# Fitting a helical minibinder to a phage gp6-like head-tail connector protein

How can a small helical protein grip a surface where charged side chains sit among aromatic and aliphatic ones? Covering nonpolar atoms is generally favorable, but covering a charge strips away its water, a cost that a polar partner must repay. This site on the phage gp6-like head-tail connector protein from Eubacteriales poses that problem to a 73-residue minibinder.

Target sequence: MLTADYKFYTETYHGKMEQAEFDRMAVLSSAYLDELTMGRTSGTLTADVEERAKLAFCAVADAYLLNEQGGGIASETNDGVSVTYVAGISNSKTEGRRLYEAAALFLGPTGLLYRGVR

Starting binder: SLRDEIKKFLYGGLPELLKKFKDNKEELRREYDEFIESLDVEDFEGMSIEKLQHELYFAQFEFQQAFKKKLAQ

In silico complex, binder last:
Amino acid sequence: MLTADYKFYTETYHGKMEQAEFDRMAVLSSAYLDELTMGRTSGTLTADVEERAKLAFCAVADAYLLNEQGGGIASETNDGVSVTYVAGISNSKTEGRRLYEAAALFLGPTGLLYRGVR
Amino acid sequence: SLRDEIKKFLYGGLPELLKKFKDNKEELRREYDEFIESLDVEDFEGMSIEKLQHELYFAQFEFQQAFKKKLAQ
């Protein structure tokens, strides 16, 4: 499965996760891209497409961490009226959308998201 | 019609789904038909072709993940 290492994440993608968090999110991100592309990221990729796929990997990893942090806010659900200074609305539909949009930002031009017969 | 275009797009993705879920083809076909019939075409009105494809890829992927989760239960 396609992955990007921490050096790529910090130096090329300019991500801000620390190593331990990146290592945890990387497992989720590689699995997400494999499912989303139906395994195409494991095939032979041109250098340009591979770099875009690694950028998508990093963006999805960031999105997973954001989802985890939004879901960790303790008191939001009880009031419905609470001031939403909490980092945005987080639910399963919003969380799935964040992951997809992160991936699609970089993979949209590559054809790896295509799911039909030409 | 917009509905015809959406159906054409989504059923174009069915062969890959049937390959992925080859041990559950009958249930997949049944649930995919229901998924497509449940879509509110008005949600997609006015979209460019590119935006429509983006949203339909997402909807199809969300179906795939929901179906996979259902099989694991």
């Amino acid at each position: 499965m396609l992955t990007a290492d921490y050096k790529f994440y910090t130096e090329t993608y300019h991500g801000k996760m620390e190593q331990a968090e990146f290592d945890r999110m990387a497992v989720l991100s590689s699995a997400y891209l494999d499912e989303l592309t139906m395994g195409r990221t494991s095939g032979t990729l041109t250098a340009d497409v591979e770099e875009r796929a690694k950028l998508a990997f990093c963006a999805v990893a960031d999105a997973y961490l954001l989802n985890e942090q939004g879901g960790g806010i303790a008191s939001e659900t009880n009031d419905g009226v609470s001031v939403t200074y909490v980092a945005g609305i987080s639910n399963s539909k919003t969380e799935g959308r964040r992951l997809y949009e992160a991936a699609a930002l970089f993979l949209g031009p590559t054809g790896l998201l295509y799911r039909g017969v030409r | 019609s917009l509905r015809d275009e959406i159906k054409k797009f989504l059923y174009g993705g069915l062969p890959e789904l049937l390959k992925k879920f080859k041990d559950n083809k009958e249930e997949l076909r049944r649930e995919y038909d229901e998924f497509i019939e449940s879509l509110d075409v008005e949600d997609f009105e006015g979209m460019s072709i590119e935006k429509l494809q983006h949203e339909l890829y997402f909807a199809q992927f969300e179906f795939q993940q929901a179906f996979k989760k259902k099989l694991a239960q």

All structures and binding effects here are computed rather than measured. Each round mutates the working design, meaning the best binder so far.

## Helix 3 and the target's tyrosines

What happens when H54Y and E55Q are made together in the binder's helix 3? Predicted affinity decreases sharply. Tyr54 still lies against target Tyr100 and reaches Ala104, but lacks the histidine's hydrogen bond to target Glu101. Gln55 removes a repulsion with Glu101, yet gives up the salt bridge to target Arg97. Either polar loss could be responsible, and neither mutation is kept.

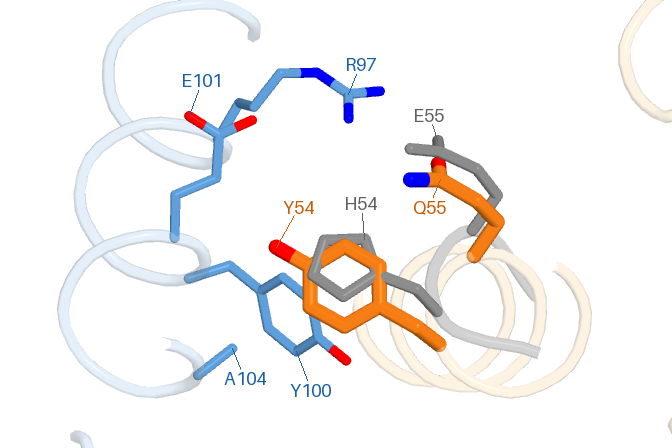
H54Y and E55Q beside target Arg97, Tyr100, Glu101 and Ala104, with old side chains gray, new ones orange and target residues blue. Each close-up shows one of several predicted models, with close polar atoms joined by dashes; some don't hold up in repeat predictions, and the text doesn't count them.

How does F61T, further along helix 3, fare? The modelled interface deteriorates severely. Phe61 rests against target Tyr32, Glu35, Leu36 and Arg115, whereas the threonine variant cannot be placed reliably. A short, polar side chain probably cannot replace the ring's broad surface, so Phe61 stays.

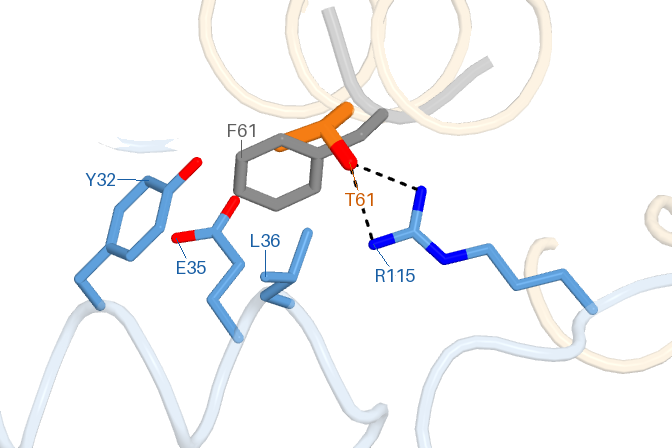
F61T with target Tyr32, Glu35, Leu36 and Arg115.

## Around target Arg115, Glu35 and Met38

What does G13S do in helix 1? It is predicted to weaken binding greatly and is dropped. The glycine's backbone hydrogen bond to the backbone of target Arg115 gives way to simple packing, and binder His54 loses its bond to target Glu101. Other contacts form, however, so the size of the penalty is hard to explain.

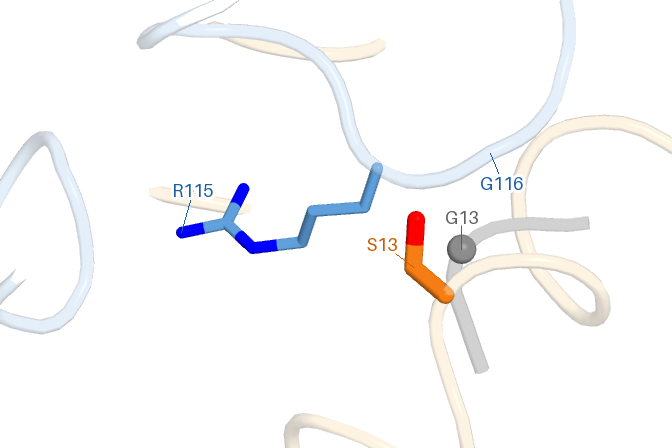
G13S beside target Arg115 and Gly116.

What follows from Q65M in helix 3? The modelled interface improves, and Met65 joins the working design. Gln65 only grazes target Glu35, while methionine packs against it, as binder Lys68 now does too. A flexible nonpolar chain plausibly suits the carbon stem beneath the glutamate's charge.

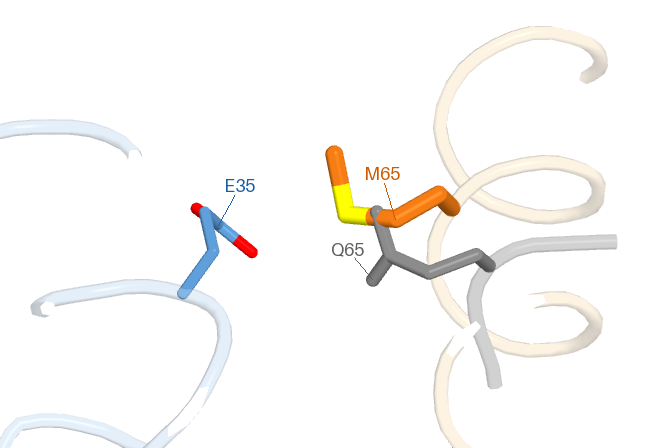
Q65M beside target Glu35.

How do Q60M and K69R act together? They are expected to enhance affinity, and both are carried forward. In helix 3, Met60 leans on target Arg115 just as glutamine does, and neither lysine nor arginine at position 69 has a lasting partner. The contacts do not explain the gain or show which mutation supplies it.

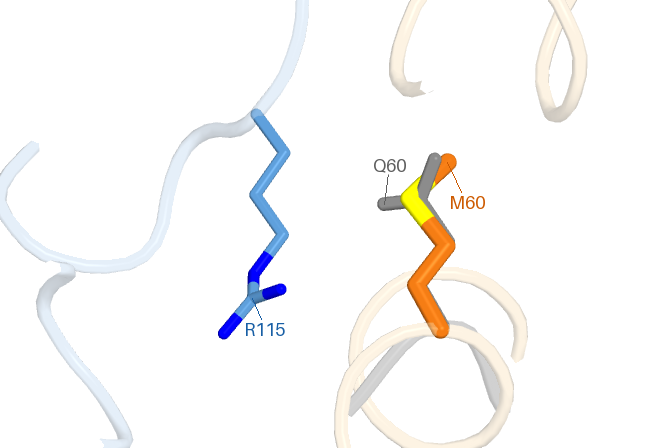
Q60M beside target Arg115.

What if two rings on helix 3 change, through Y57H and F61Y? The predicted effect is strongly negative, and both are discarded. Tyr57 normally meets target Tyr114 and Arg115, and Phe61 covers the patch around target Leu36, but the variant has no dependable binding arrangement. A smaller ring at 57 or a buried hydroxyl at 61 could be the cause.

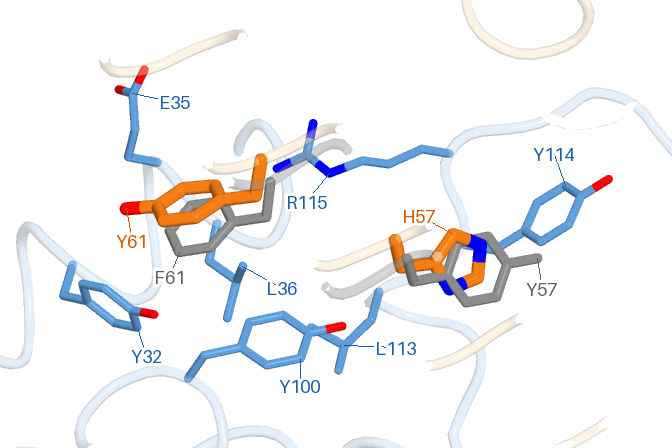
Y57H and F61Y amid target Tyr32, Leu36, Tyr100, Tyr114 and Arg115.

Where does restoring two starting residues, with M65Q and R69K, lead? Predicted affinity decreases steeply, so Met65 and Arg69 remain. Gln65 largely withdraws from target Glu35, position 69 still has no steady partner, and binder Leu17 leaves target Met38. The result agrees with the earlier benefit of Met65 alone, although R69K may contribute.

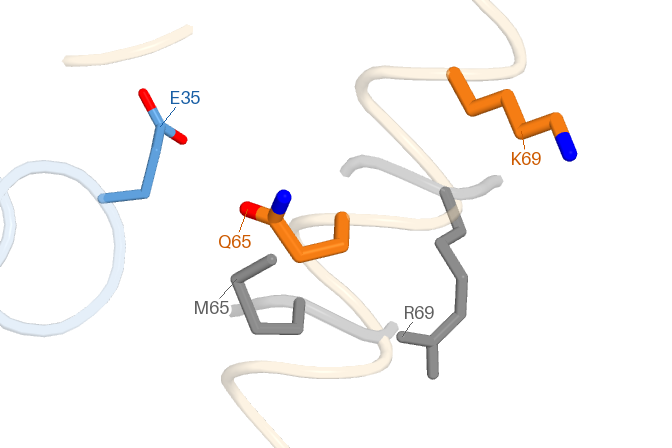
M65Q and R69K with target Glu35.

What is the effect of L17S in helix 1? It is expected to reduce affinity substantially and is not kept. Leu17 lies against target Met38, whereas serine makes no stable contact, and binder Lys20 slips off Met38 as well. The methionine seems to favor a nonpolar neighbor long enough to reach it.

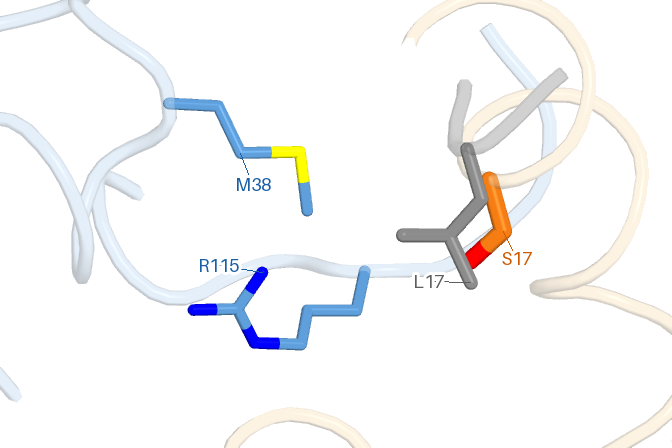
L17S with target Met38 and Arg115.

How does the design respond to F61M? The modelled interface deteriorates badly, and Phe61 is retained. As with threonine, the ring's fit against target Tyr32, Glu35, Leu36 and Arg115 gives way to an uncertain placement. Since methionine is also hydrophobic, the flat, rigid shape of phenylalanine probably matters.

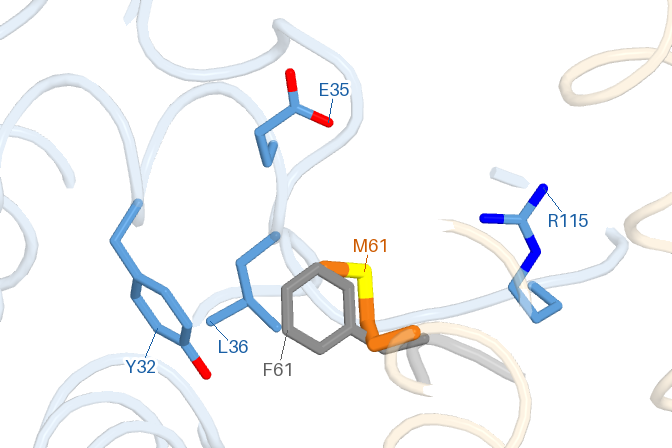
F61M with target Tyr32, Glu35, Leu36 and Arg115.

What comes of Q64N with K68Y, late in helix 3? Predicted affinity is essentially unchanged, and the working design stands. The shorter Asn64 loses the hydrogen bonds to target Glu35 and Arg115, and Tyr68 loses the salt bridge to Glu35. Meanwhile the binder shifts, and its Tyr57 gains hydrogen bonds to target Arg40 and the Leu36 backbone, which may compensate.

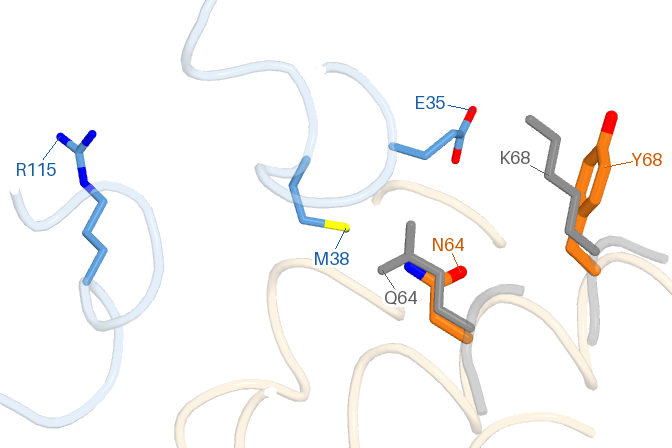
Q64N and K68Y with target Glu35, Met38 and Arg115.

## Around target Glu101 and Arg40

What does H54E do in helix 3? It is predicted to weaken binding greatly and is set aside. The backbone hydrogen bond to target Tyr100 survives, but the histidine's packing on that ring and its bond to target Glu101 disappear. Placing a carboxylate near Glu101 probably adds repulsion.

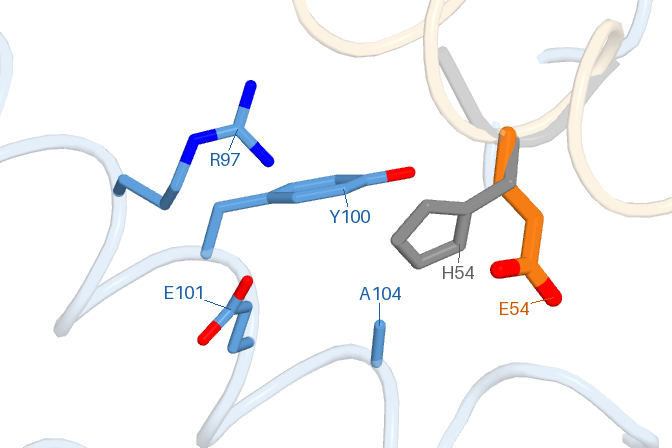
H54E beside target Arg97, Tyr100, Glu101 and Ala104.

And the opposite exchange in helix 1, E16H? The predicted effect is strongly negative, so Glu16 stays. The glutamate forms a salt bridge with target Arg40 and a hydrogen bond to the backbone of target Gly116. Histidine, mostly neutral, instead settles against target Met38, and the binder moves, taking its Leu17 and Lys20 off that residue.

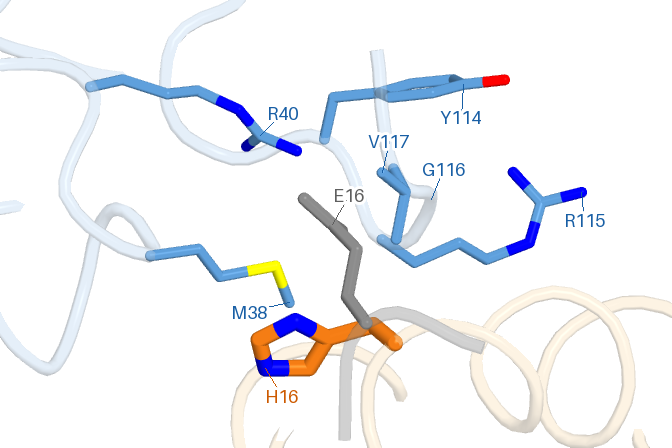
E16H with target Met38, Arg40, Arg115 and Gly116.

How do G12T and E16D fare together in helix 1? The modelled interface is about as good as before, and neither is adopted. Thr12, like glycine, only brushes the target loop around Gly116. Asp16 keeps the bond to that residue's backbone and meets target Met38, but loses the Arg40 salt bridge. Negative charge or modest size may therefore matter more than the bridge itself, unless Thr12 offsets a loss.

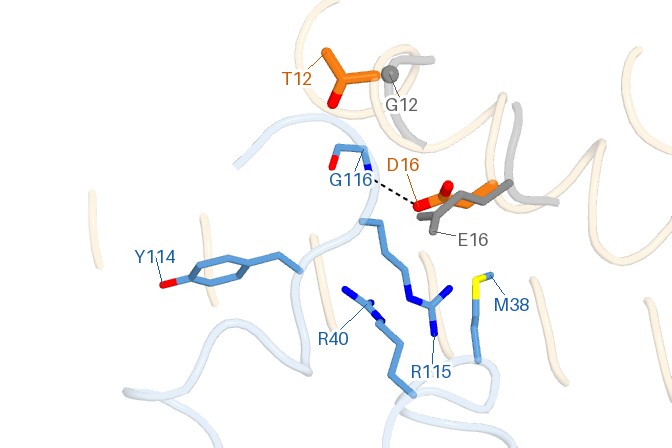
G12T and E16D with target Met38, Arg40, Arg115 and Gly116.

What happens with G13D in helix 1 and H54W in helix 3? Predicted affinity decreases sharply, and both are dropped. Asp13 reaches target Tyr114, while Trp54 spreads over target Tyr100, Glu101 and Ala104 without the histidine's bond to Glu101. Binder Leu17 and Lys20 also leave target Met38. The cost cannot be assigned to either mutation alone.

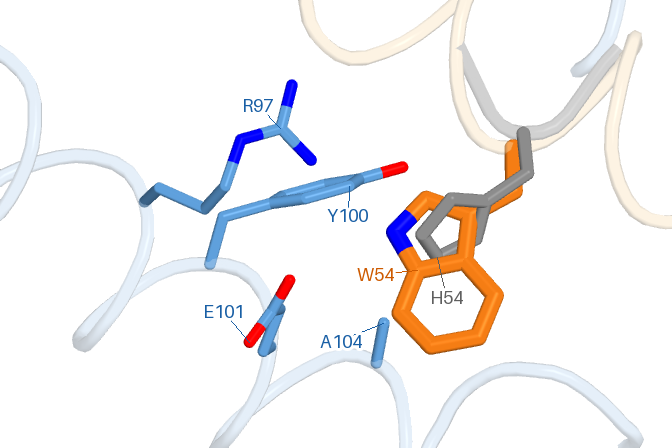
H54W beside target Arg97, Tyr100, Glu101 and Ala104.

## The Tyr100 face and the target's loops

What does F58I do in the middle of helix 3? It is expected to reduce affinity greatly and is rejected. Phe58 lies across target Gly96, Arg97 and Tyr100, but isoleucine yields no trustworthy model of the complex. A flat ring probably fits the space over glycine better than a branched chain does.

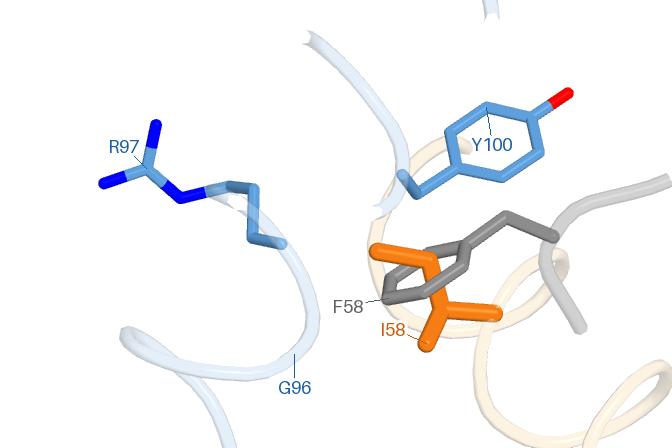
F58I with target Gly96, Arg97 and Tyr100.

How does helix 1 respond to E16Y? The modelled interface deteriorates markedly, leaving Glu16 in place. Tyrosine trades the polar links to target Arg40 and Gly116 for packing on Met38 and Val117. As with histidine, the binder shifts and its Leu17 loses target Met38, suggesting that a ring is a poor substitute for an acid here.

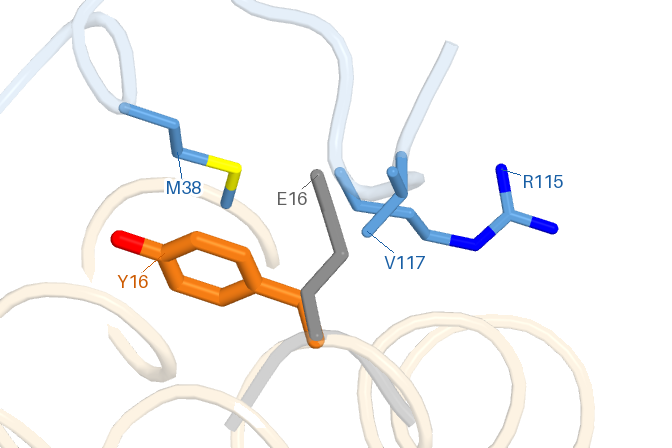
E16Y with target Met38, Arg115 and Val117, the old binder overlaid on the new pose.

What about Y57W in helix 3? The predicted effect is negative and large, so Tyr57 stays. Tryptophan keeps contact with target Arg115 but exchanges Tyr114 for Leu36 and Tyr100. The binder repositions, breaking the links from its Glu16 and Leu17 to target Arg40, Gly116 and Met38. Accommodating the larger ring seems to cost helix 1 its hold.

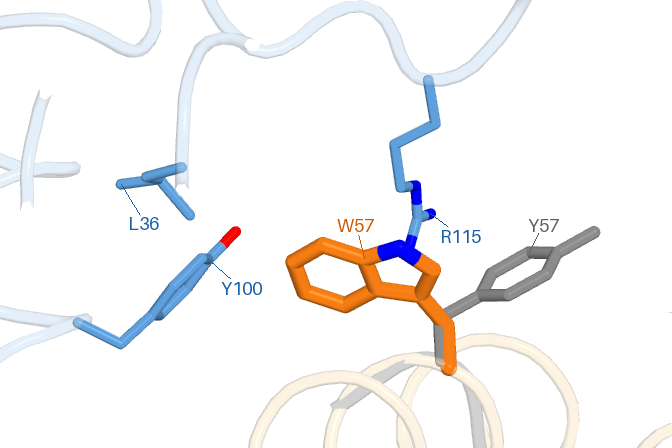
Y57W with target Leu36, Tyr100 and Arg115, the old binder overlaid on the new pose.

What follows from G13L in helix 1? It is predicted to strengthen binding and enters the working design. Gly13 by now only skims target Arg115 and Gly116, and leucine has no persistent target contact. The binder shifts, bringing its Phe9 and Gln53 onto target Tyr114, while its Glu16 gains target Met38 and releases Gly116. The benefit thus appears indirect. Serine's very different result suggests that the kind of side chain matters more than keeping glycine.

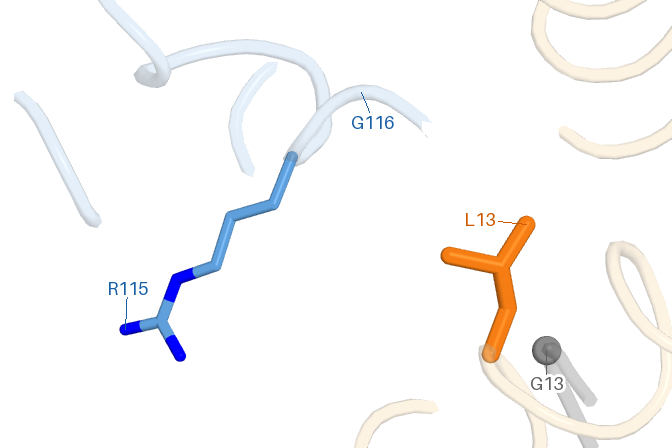
G13L with target Arg115 and Gly116.

How does H54V fare in helix 3? Predicted affinity decreases, and His54 is retained. Valine preserves both the backbone hydrogen bond and the packing with target Tyr100, but cannot hydrogen-bond to target Glu101. Every replacement tried at 54 lacks that bond, which points to it as part of histidine's advantage.

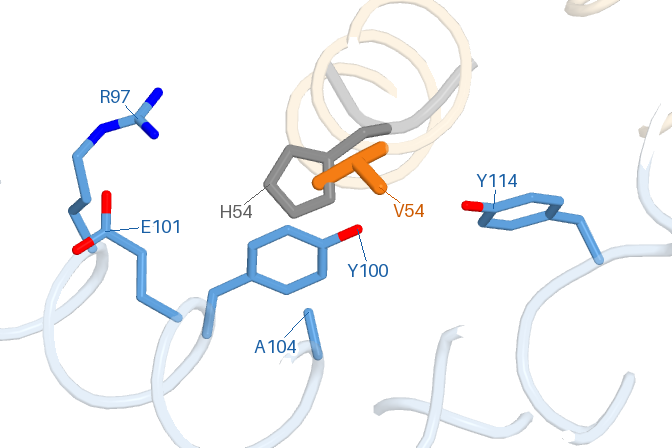
H54V beside target Arg97, Tyr100, Glu101, Ala104 and Tyr114.

## The whole interface

The best design carries G13L, Q60M, Q65M and K69R, and its modelled interface improves greatly on the starting one.

Final binder: SLRDEIKKFLYGLLPELLKKFKDNKEELRREYDEFIESLDVEDFEGMSIEKLQHELYFAMFEFQMAFKRKLAQ

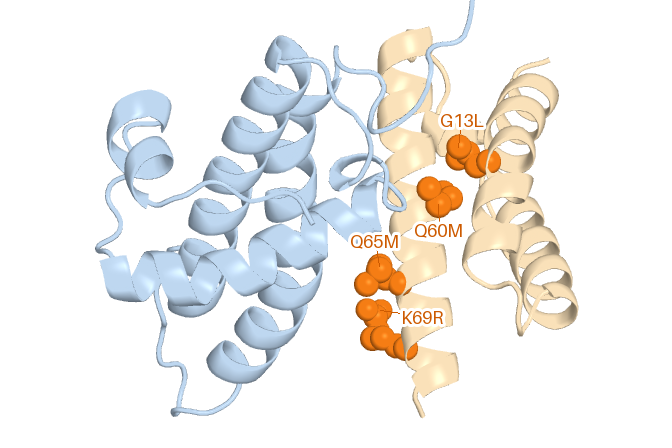
The final complex, with the target pale blue, the binder pale orange and side chains that differ from the start as orange spheres.

What does this target want from a binder? The predictions favor an aromatic face on helix 3: Phe58 over target Gly96, Arg97 and Tyr100, Phe61 against target Tyr32, Glu35 and Leu36, and Tyr57 among target Leu36, Tyr100, Leu113 and Tyr114. Beside them, binder His54 combines ring packing with a hydrogen bond to target Glu101. On helix 1, they favor an acid at 16 near target Arg40 and a nonpolar Leu17 against target Met38, which binder Met60 also covers in the final model.

Salt bridges from binder Lys20 and Lys68 to target Glu35, and from binder Glu55 to target Arg97, complete the interface, although positions 64 and 68 tolerate a joint change. Leucine at 13 and methionine at 65 are favored even though neither is a steady contact in the final model.

The predictions argue against aliphatic or small polar substitutes for the phenylalanines, tryptophan at 57, rings at 16, serine at 13 or 17, and giving up histidine at 54.